Researcher: The target is a DUF4440 domain-containing protein, or possibly one domain of it. Its site combines strands with nearby helices and loops, and our minibinder has 63 residues.

Target: MTDDERAIRNVVDTWLAASKTGDLDTVLGLMTDDVLFLTPGQAPFGKDAFSKMSGGIKDVHIDGTSDIQEVQVFGEIAYLRNALRIVVTMPDGKVARRSGQTLTILRKEADGKWRVVRDANLVMADNA

Starting binder: SKLSENIENLLYPFGNAYYYEGSDDPDDSIENIRIVADYLAEISDDPELVRRIERRLIEEVLQ

Computed backbone of the complex, before any changes:
């Protein structure tokens, strides 16, 4: 495993851990200023929108697992495909489960850190 | 609003987890794969590899 691949895997681990504790500042630090998030059937949204949406989900418990399927490094750009399973528990006790894959592009920025620059959600509804 | 109407629309912070309203139409997922692949191909030293990755991902969506 190269140093770049290890750093990219650490981005995923840090993002997931920060998400579980609600550490928005850490998550925002893992994306570029020009990041775009892509969801099926929705307009792309950026970092400011991401931050605003995160502020609206207080008291929601999010748990999840990440299983990286492939990583490929192209100099200072990388491609990452990740299989996610998430479980969301609302304050009223309702539970939602989703699973699927994300396709993520990362860029190694001038400070030497890898950050998410594009993220496409291919997550599909659970079969049951 | 979408967020208040459906708990399944809650987003997970990583990888669009903050959005779950999604489309069941595979063409919408394929569109996003192509947007990402076009970005990669523009900056990649190996655009043919990028197109092979793109085709594989599209095949997975279509089954």

Modeller: The binder's long opening loop lies against the target's helices and strands, while its two helices rest mainly on the strands. All structures and binding effects here are predictions, and experiments might disagree. Each step is compared with the template, the best design so far.

Researcher: What follows from swapping the binder's loop residues Pro13 to Phe and Phe14 to Pro, plus Val50 to Ala in its second helix?

Modeller: Computed binding goes up, making this the template. Pro13 only grazes the target, whereas Phe13 meets its Leu16, Ile62 and Ile86, plausibly covering more hydrophobic surface. Position 14 keeps target Trp15 but loses Val12 and Leu80. Position 50 makes no steady contact.

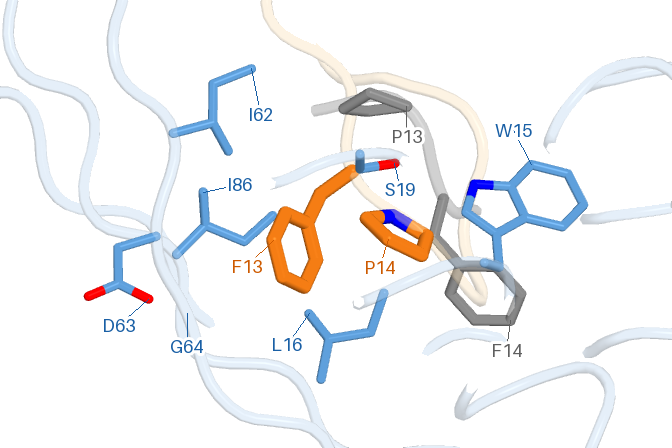
Phe14 to Pro and Pro13 to Phe (old side chains gray, new orange) near target Trp15, Leu16 and Ile86 (blue). The close-ups each come from a single predicted structure, whose polar contacts are dashed; the description keeps to bonds found in a majority of the models.

Researcher: And Leu11 to Ile with Phe13 to Tyr, in that loop?

Modeller: Predicted affinity holds level, so the template stays. Ile11 adds target Ile57 and Ile62 to its Val88 contact, while Tyr13 trades Leu16 and Ile62 for Leu84. One hydrophobic contact may simply substitute for another.

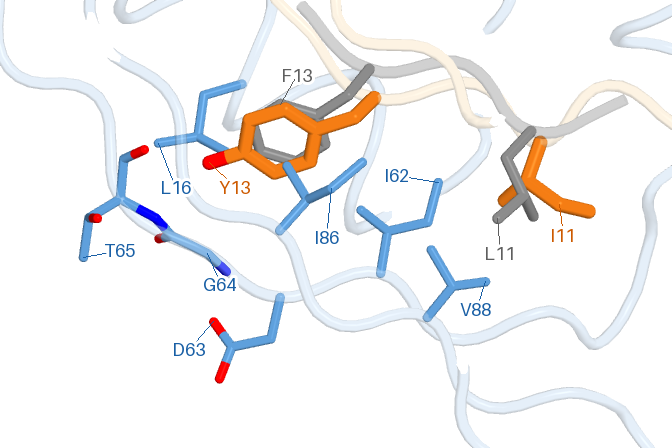
Phe13 to Tyr and Leu11 to Ile near target Leu16, Ile86 and Val88.

Researcher: What about Gly22 to Pro in the loop and Asn32 to Thr in the first helix?

Modeller: The pair ranks better and is carried forward. Pro22 reaches target Met124, which glycine does not. Thr32 gives up a hydrogen bond to the target's Thr39 backbone but adds Ala120 and Leu122 alongside Leu38. Its methyl group may suit these nonpolar neighbours.

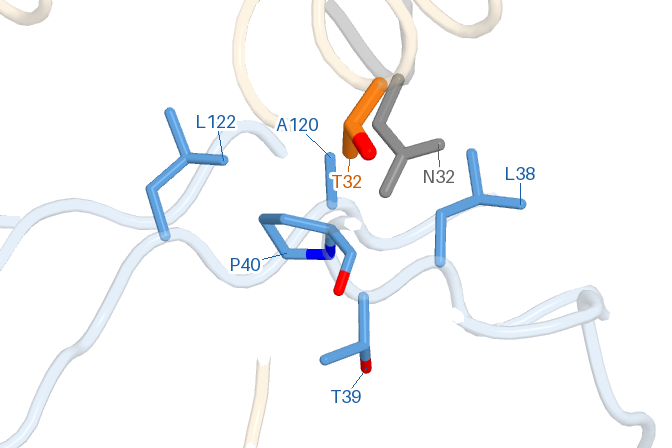
Asn32 to Thr near target Leu38, Thr39, Ala120 and Leu122.

Researcher: Leu11 to His and Tyr20 to Ser?

Modeller: Computed binding is about the same, and neither is kept. His11 loses target Ile86 and Arg98, and Ser20 only brushes Gln42, where tyrosine packs. Those contacts may contribute little, or the shifted pose may compensate.

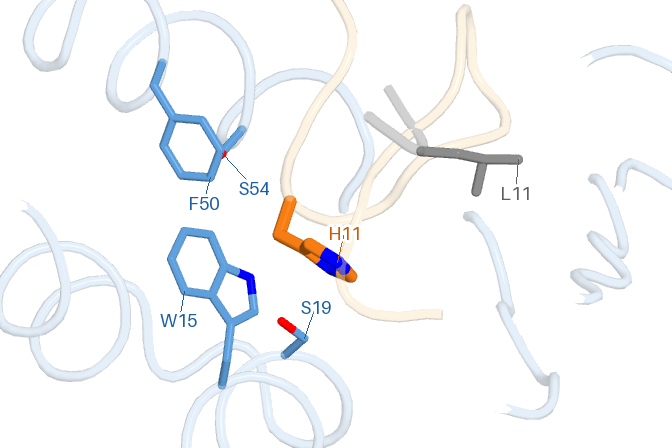
Leu11 to His near target Trp15 and Phe50, with the old binder overlaid on the new pose.

Researcher: Leu11 to Tyr, Phe13 to Ile and Tyr18 to Leu, all in the loop?

Modeller: The ranking hardly moves, so the template stands. Tyr11 skims target Ile57, Ile13 exchanges Phe37 and Phe50 for Ile86, and Leu18 moves from Met53 to Arg98. The loop seems able to settle in several ways.

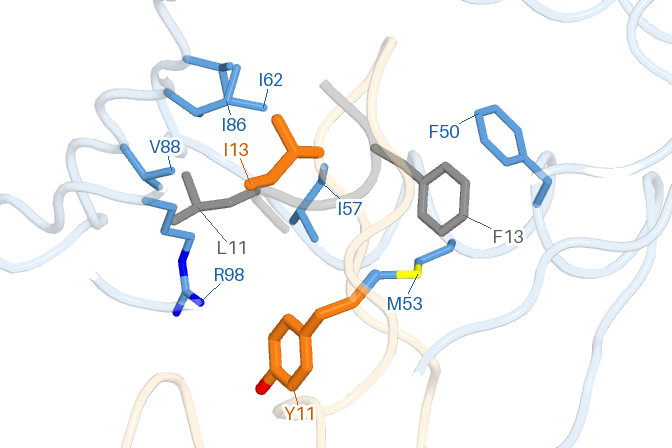
Phe13 to Ile and Leu11 to Tyr near target Phe50, Ile57 and Ile86.

Researcher: How about Pro14 to Ser and Ser23 to Trp, with Ile53 to Phe in the second helix?

Modeller: Predicted affinity falls, and these are dropped. Phe53 adds target Gln72 and Phe74 to Tyr79, and Ser14 grazes Trp15. But Trp23 loses serine's packing and backbone hydrogen bond with target Pro40, a possible cause.

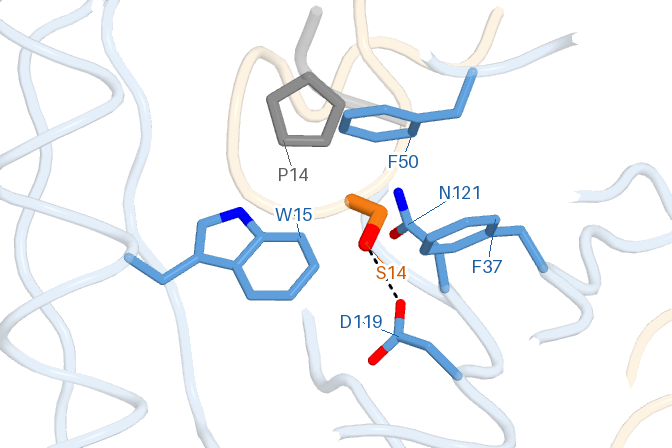
Pro14 to Ser near target Trp15 and Phe50, with the old binder overlaid on the new pose.

Researcher: Asn9 to Trp, Leu11 to Gln and Glu21 to Arg, in the loop?

Modeller: Computed binding is essentially unchanged, as is the template. Trp9 spreads across target Arg98, Met124 and Ala125. Gln11 moves to Met53 and Ile57 and hydrogen-bonds to the Ser54 backbone. Arg21 retains the backbone bond to Gln42. The added contacts bring no net gain.

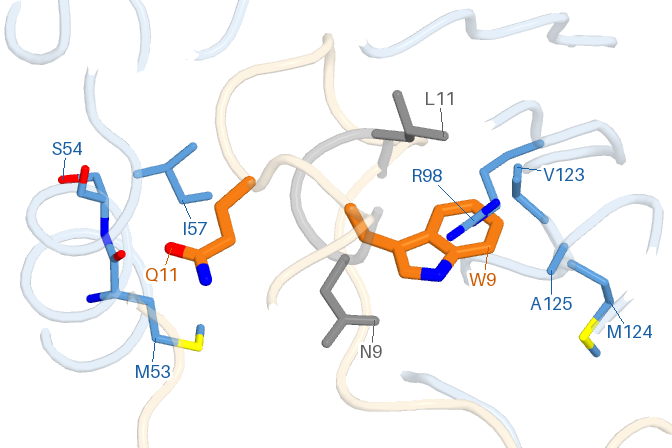
Leu11 to Gln and Asn9 to Trp near target Ser54 and Met124, with the old binder overlaid on the new pose.

Researcher: Phe13 to Ile, with Ile53 to Leu and Glu60 to His in the second helix?

Modeller: It ranks about level and is set aside. Ile13 loses target Phe37 and Phe50. Leu53, similar in size to isoleucine, keeps Tyr79, and position 60 stays at the fringe of Arg81 and Gln101.

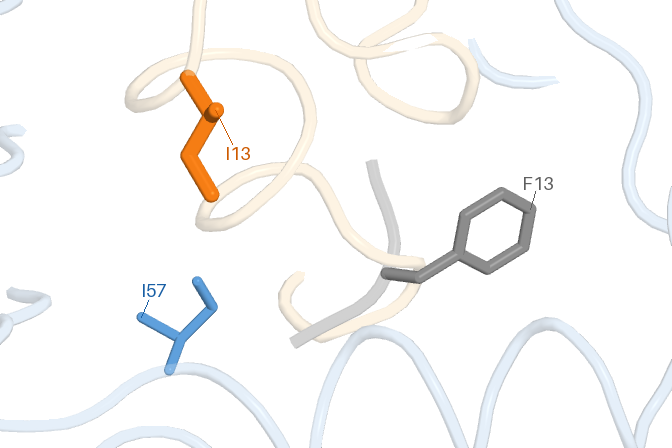
Phe13 to Ile near target Ile57, with the old binder overlaid on the new pose.

Researcher: Tyr12 to Leu, plus Thr32 to Trp and Leu40 to Trp in the first helix?

Modeller: Predicted affinity falls sharply, so the template stays. No reliable pose emerges, leaving the new contacts unknown. In the template, Tyr12 has a backbone bond to target Asn121, Thr32 nestles among Leu38, Ala120 and Leu122, and Leu40 meets Ile105. Tryptophans may crowd that helix face.

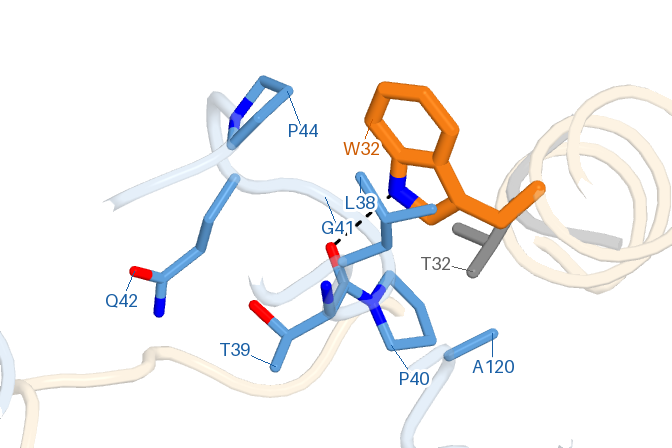
Thr32 to Trp near target Leu38, Pro40 and Ala120.

Researcher: Ile33 to Phe and Ile53 to Asp, one in each helix?

Modeller: This ranks far worse and is discarded. Phe33 adds target Leu103 and Ala120 to Leu122, and Asp53 gains a hydrogen bond to Tyr79. Partly burying a charge where isoleucine sits may cost more than that bond repays, though Phe33 could also be responsible.

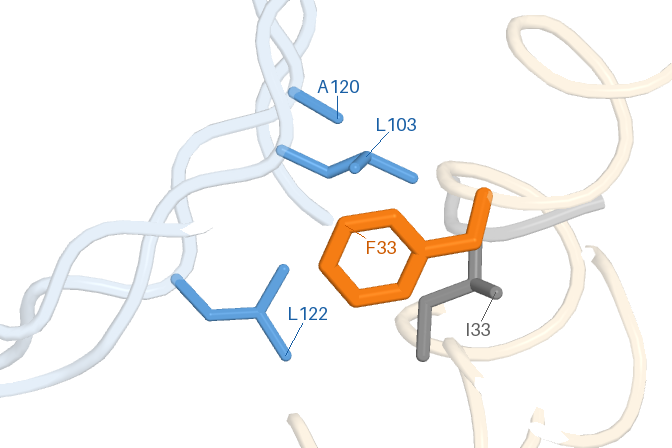
Ile33 to Phe near target Leu103, Ala120 and Leu122.

Researcher: Leu10 to Val and Leu11 to Ala, with Ile43 to His in the first helix?

Modeller: The set is predicted to strengthen binding and becomes the template. Position 10 moves from target Ile57 to Phe50, Ala11 leaves Ile86 and Arg98, and His43 keeps Ile77. The benefit may lie in the shifted pose: binder Tyr39 hydrogen-bonds to target Arg107, and binder Leu40 and Asp45 reach target Tyr79 and Phe74, respectively.

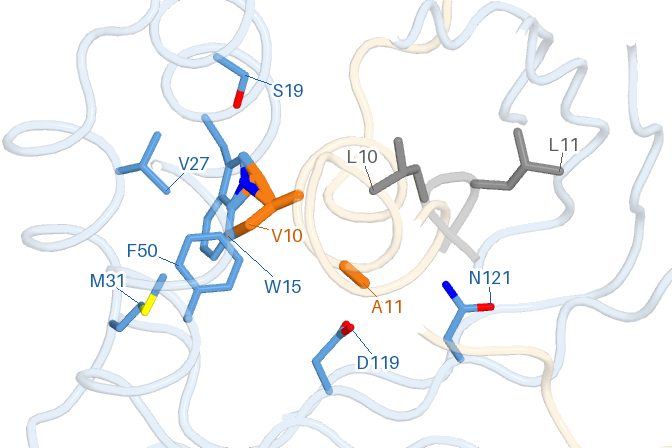
Leu11 to Ala and Leu10 to Val near target Phe50 and Asp119, with the old binder overlaid on the new pose.

Researcher: Tyr12 to Ser, and Ser44 to Ala between the helices?

Modeller: Computed binding goes down, so neither is kept. Ser12 loses most of tyrosine's contact with target Asn121. Ala44 still meets target Phe74, but binder Asp46 slips off it. Either loss might matter.

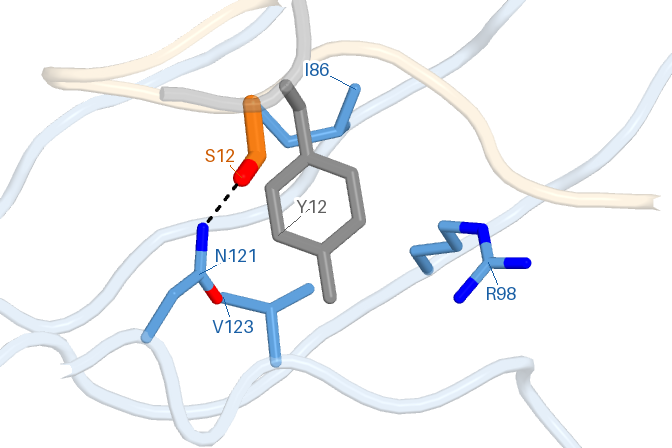
Tyr12 to Ser near target Arg98 and Asn121.

Researcher: Leu3 to Trp and Asp46 to Glu in the loops, with Tyr39 to Leu in the first helix?

Modeller: Predicted affinity falls steeply, and the template stands. Trp3 gains target Met90, but Glu46 leaves Phe74. Leu39, shorter and lacking tyrosine's hydroxyl, loses target Val117 and the hydrogen bond to Arg107, which may explain much of the drop.

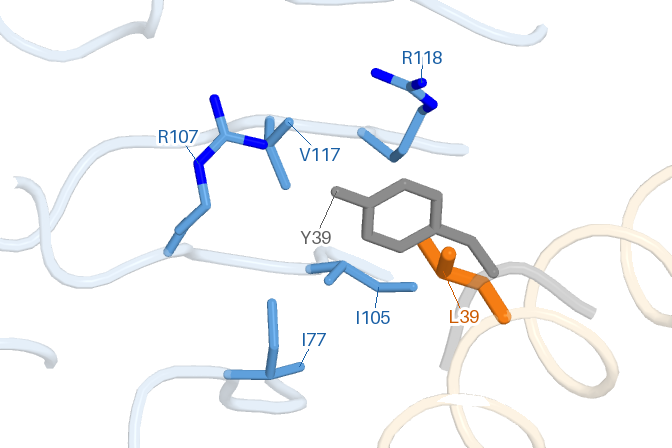
Tyr39 to Leu near target Ile105, Arg107 and Val117.

Researcher: Tyr12 to Ser, this time with Ser29 to Thr and Ala37 to Phe in the first helix?

Modeller: Computed binding goes up, giving a new template. Thr29 packs against target Leu122, whereas serine only brushes Pro40. Phe37 reaches target Tyr79, which alanine does not. Ser12 loses Asn121 and appears in both a worse and a better design, so the added helix packing is the likelier help.

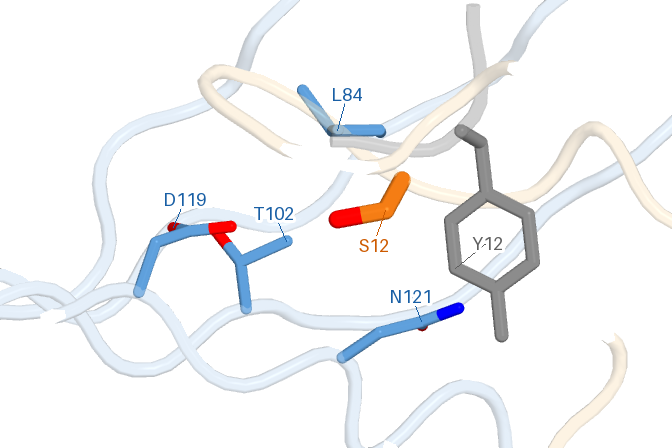
Tyr12 to Ser near target Asp119 and Asn121, with the old binder overlaid on the new pose.

Researcher: Leu3 to Gln, Val10 to Ile and Ala50 to Gln?

Modeller: That ranks much worse and is dropped. Position 3 stays clear of the target, and Ile10 gains its Ile57. Gln50 still touches target Phe74, but binder Asp45 loses Phe74 and its hydrogen bond to the Gly75 backbone. The longer glutamine may push that region away.

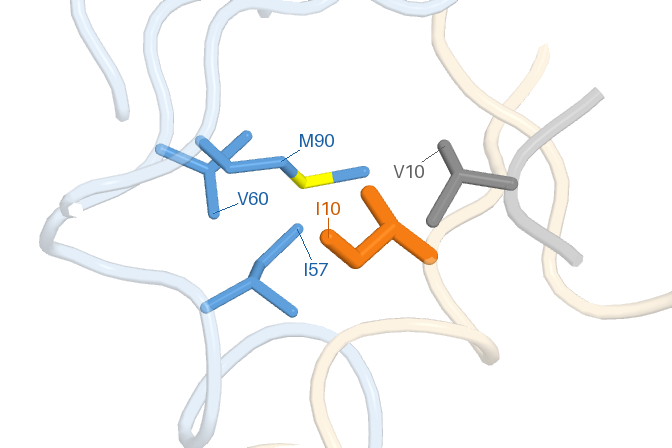
Val10 to Ile near target Ile57 and Met90, with the old binder overlaid on the new pose.

Researcher: Tyr20 to Glu, Leu40 to Trp and His43 to Met?

Modeller: These are predicted to weaken binding, so the template stays. Glu20 nearly loses target Gln42. Trp40 and Met43 keep their partners, including target Ile77, but binder Ser44 and Asp45 come off target Phe74. Extra bulk may displace the loop between the helices.

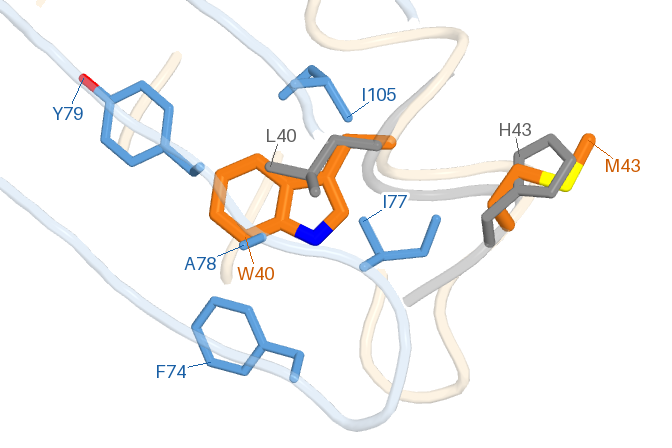
Leu40 to Trp and His43 to Met near target Phe74, Ile77 and Tyr79.

Researcher: Asp24 to Glu in the loop, and Leu40 to Tyr?

Modeller: Predicted affinity falls, and neither is kept. Glu24 gains target Met124, but Tyr40 loses leucine's contact with target Phe74, as do binder Ser44 and Ala50. Again, a large ring seems to fit poorly here.

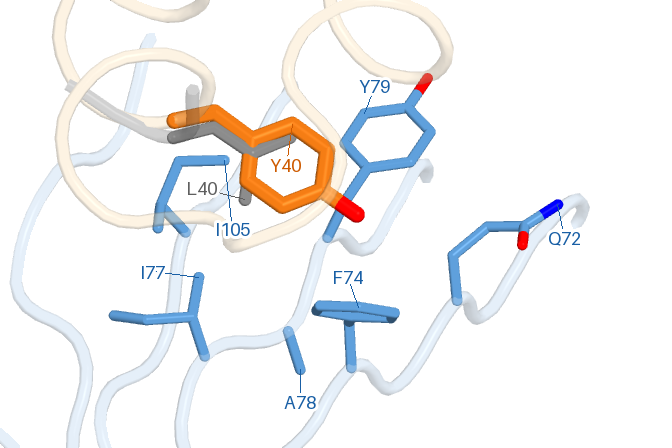
Leu40 to Tyr near target Phe74, Tyr79 and Ile105.

Researcher: Which design is best overall?

Modeller: The template formed by adding Ser12, Thr29 and Phe37. It ranks far better than the start, with a confidently predicted interface.

Final binder: SKLSENIENVASFPGNAYYYEPSDDPDDTIETIRIVFDYLAEHSDDPELARRIERRLIEEVLQ

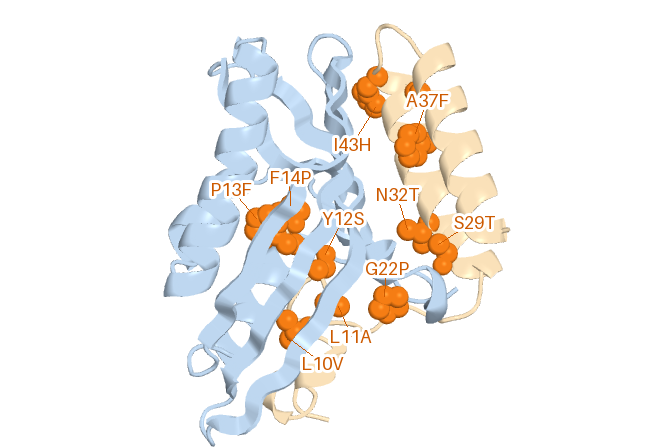
The final complex, target pale blue and binder pale orange, with side chains changed from the start as orange spheres.

Researcher: What does this target want from a binder?

Modeller: The predictions favor close hydrophobic packing on its strands, though swaps come in groups, so each preference is an inference. On the binder, that means compact threonines at 29 and 32 against target Leu122 and Ala120, and Phe37 and an aliphatic residue at 53 against target Tyr79. Binder Tyr39 supplies a ring for target Ile105 and Val117 and a hydroxyl for Arg107.

Around target Phe74, the predictions favor binder Leu40, a small residue at 50 and an undisturbed loop from 44 to 46. Binder Ser23 holds target Pro40. The opening loop is more forgiving, especially at 11, with binder Phe13 covering target Trp15 and Leu16. They disfavor large rings at binder positions 23, 32 and 40, a charge at 53, glutamine at 50 and loss of the tyrosine at 39.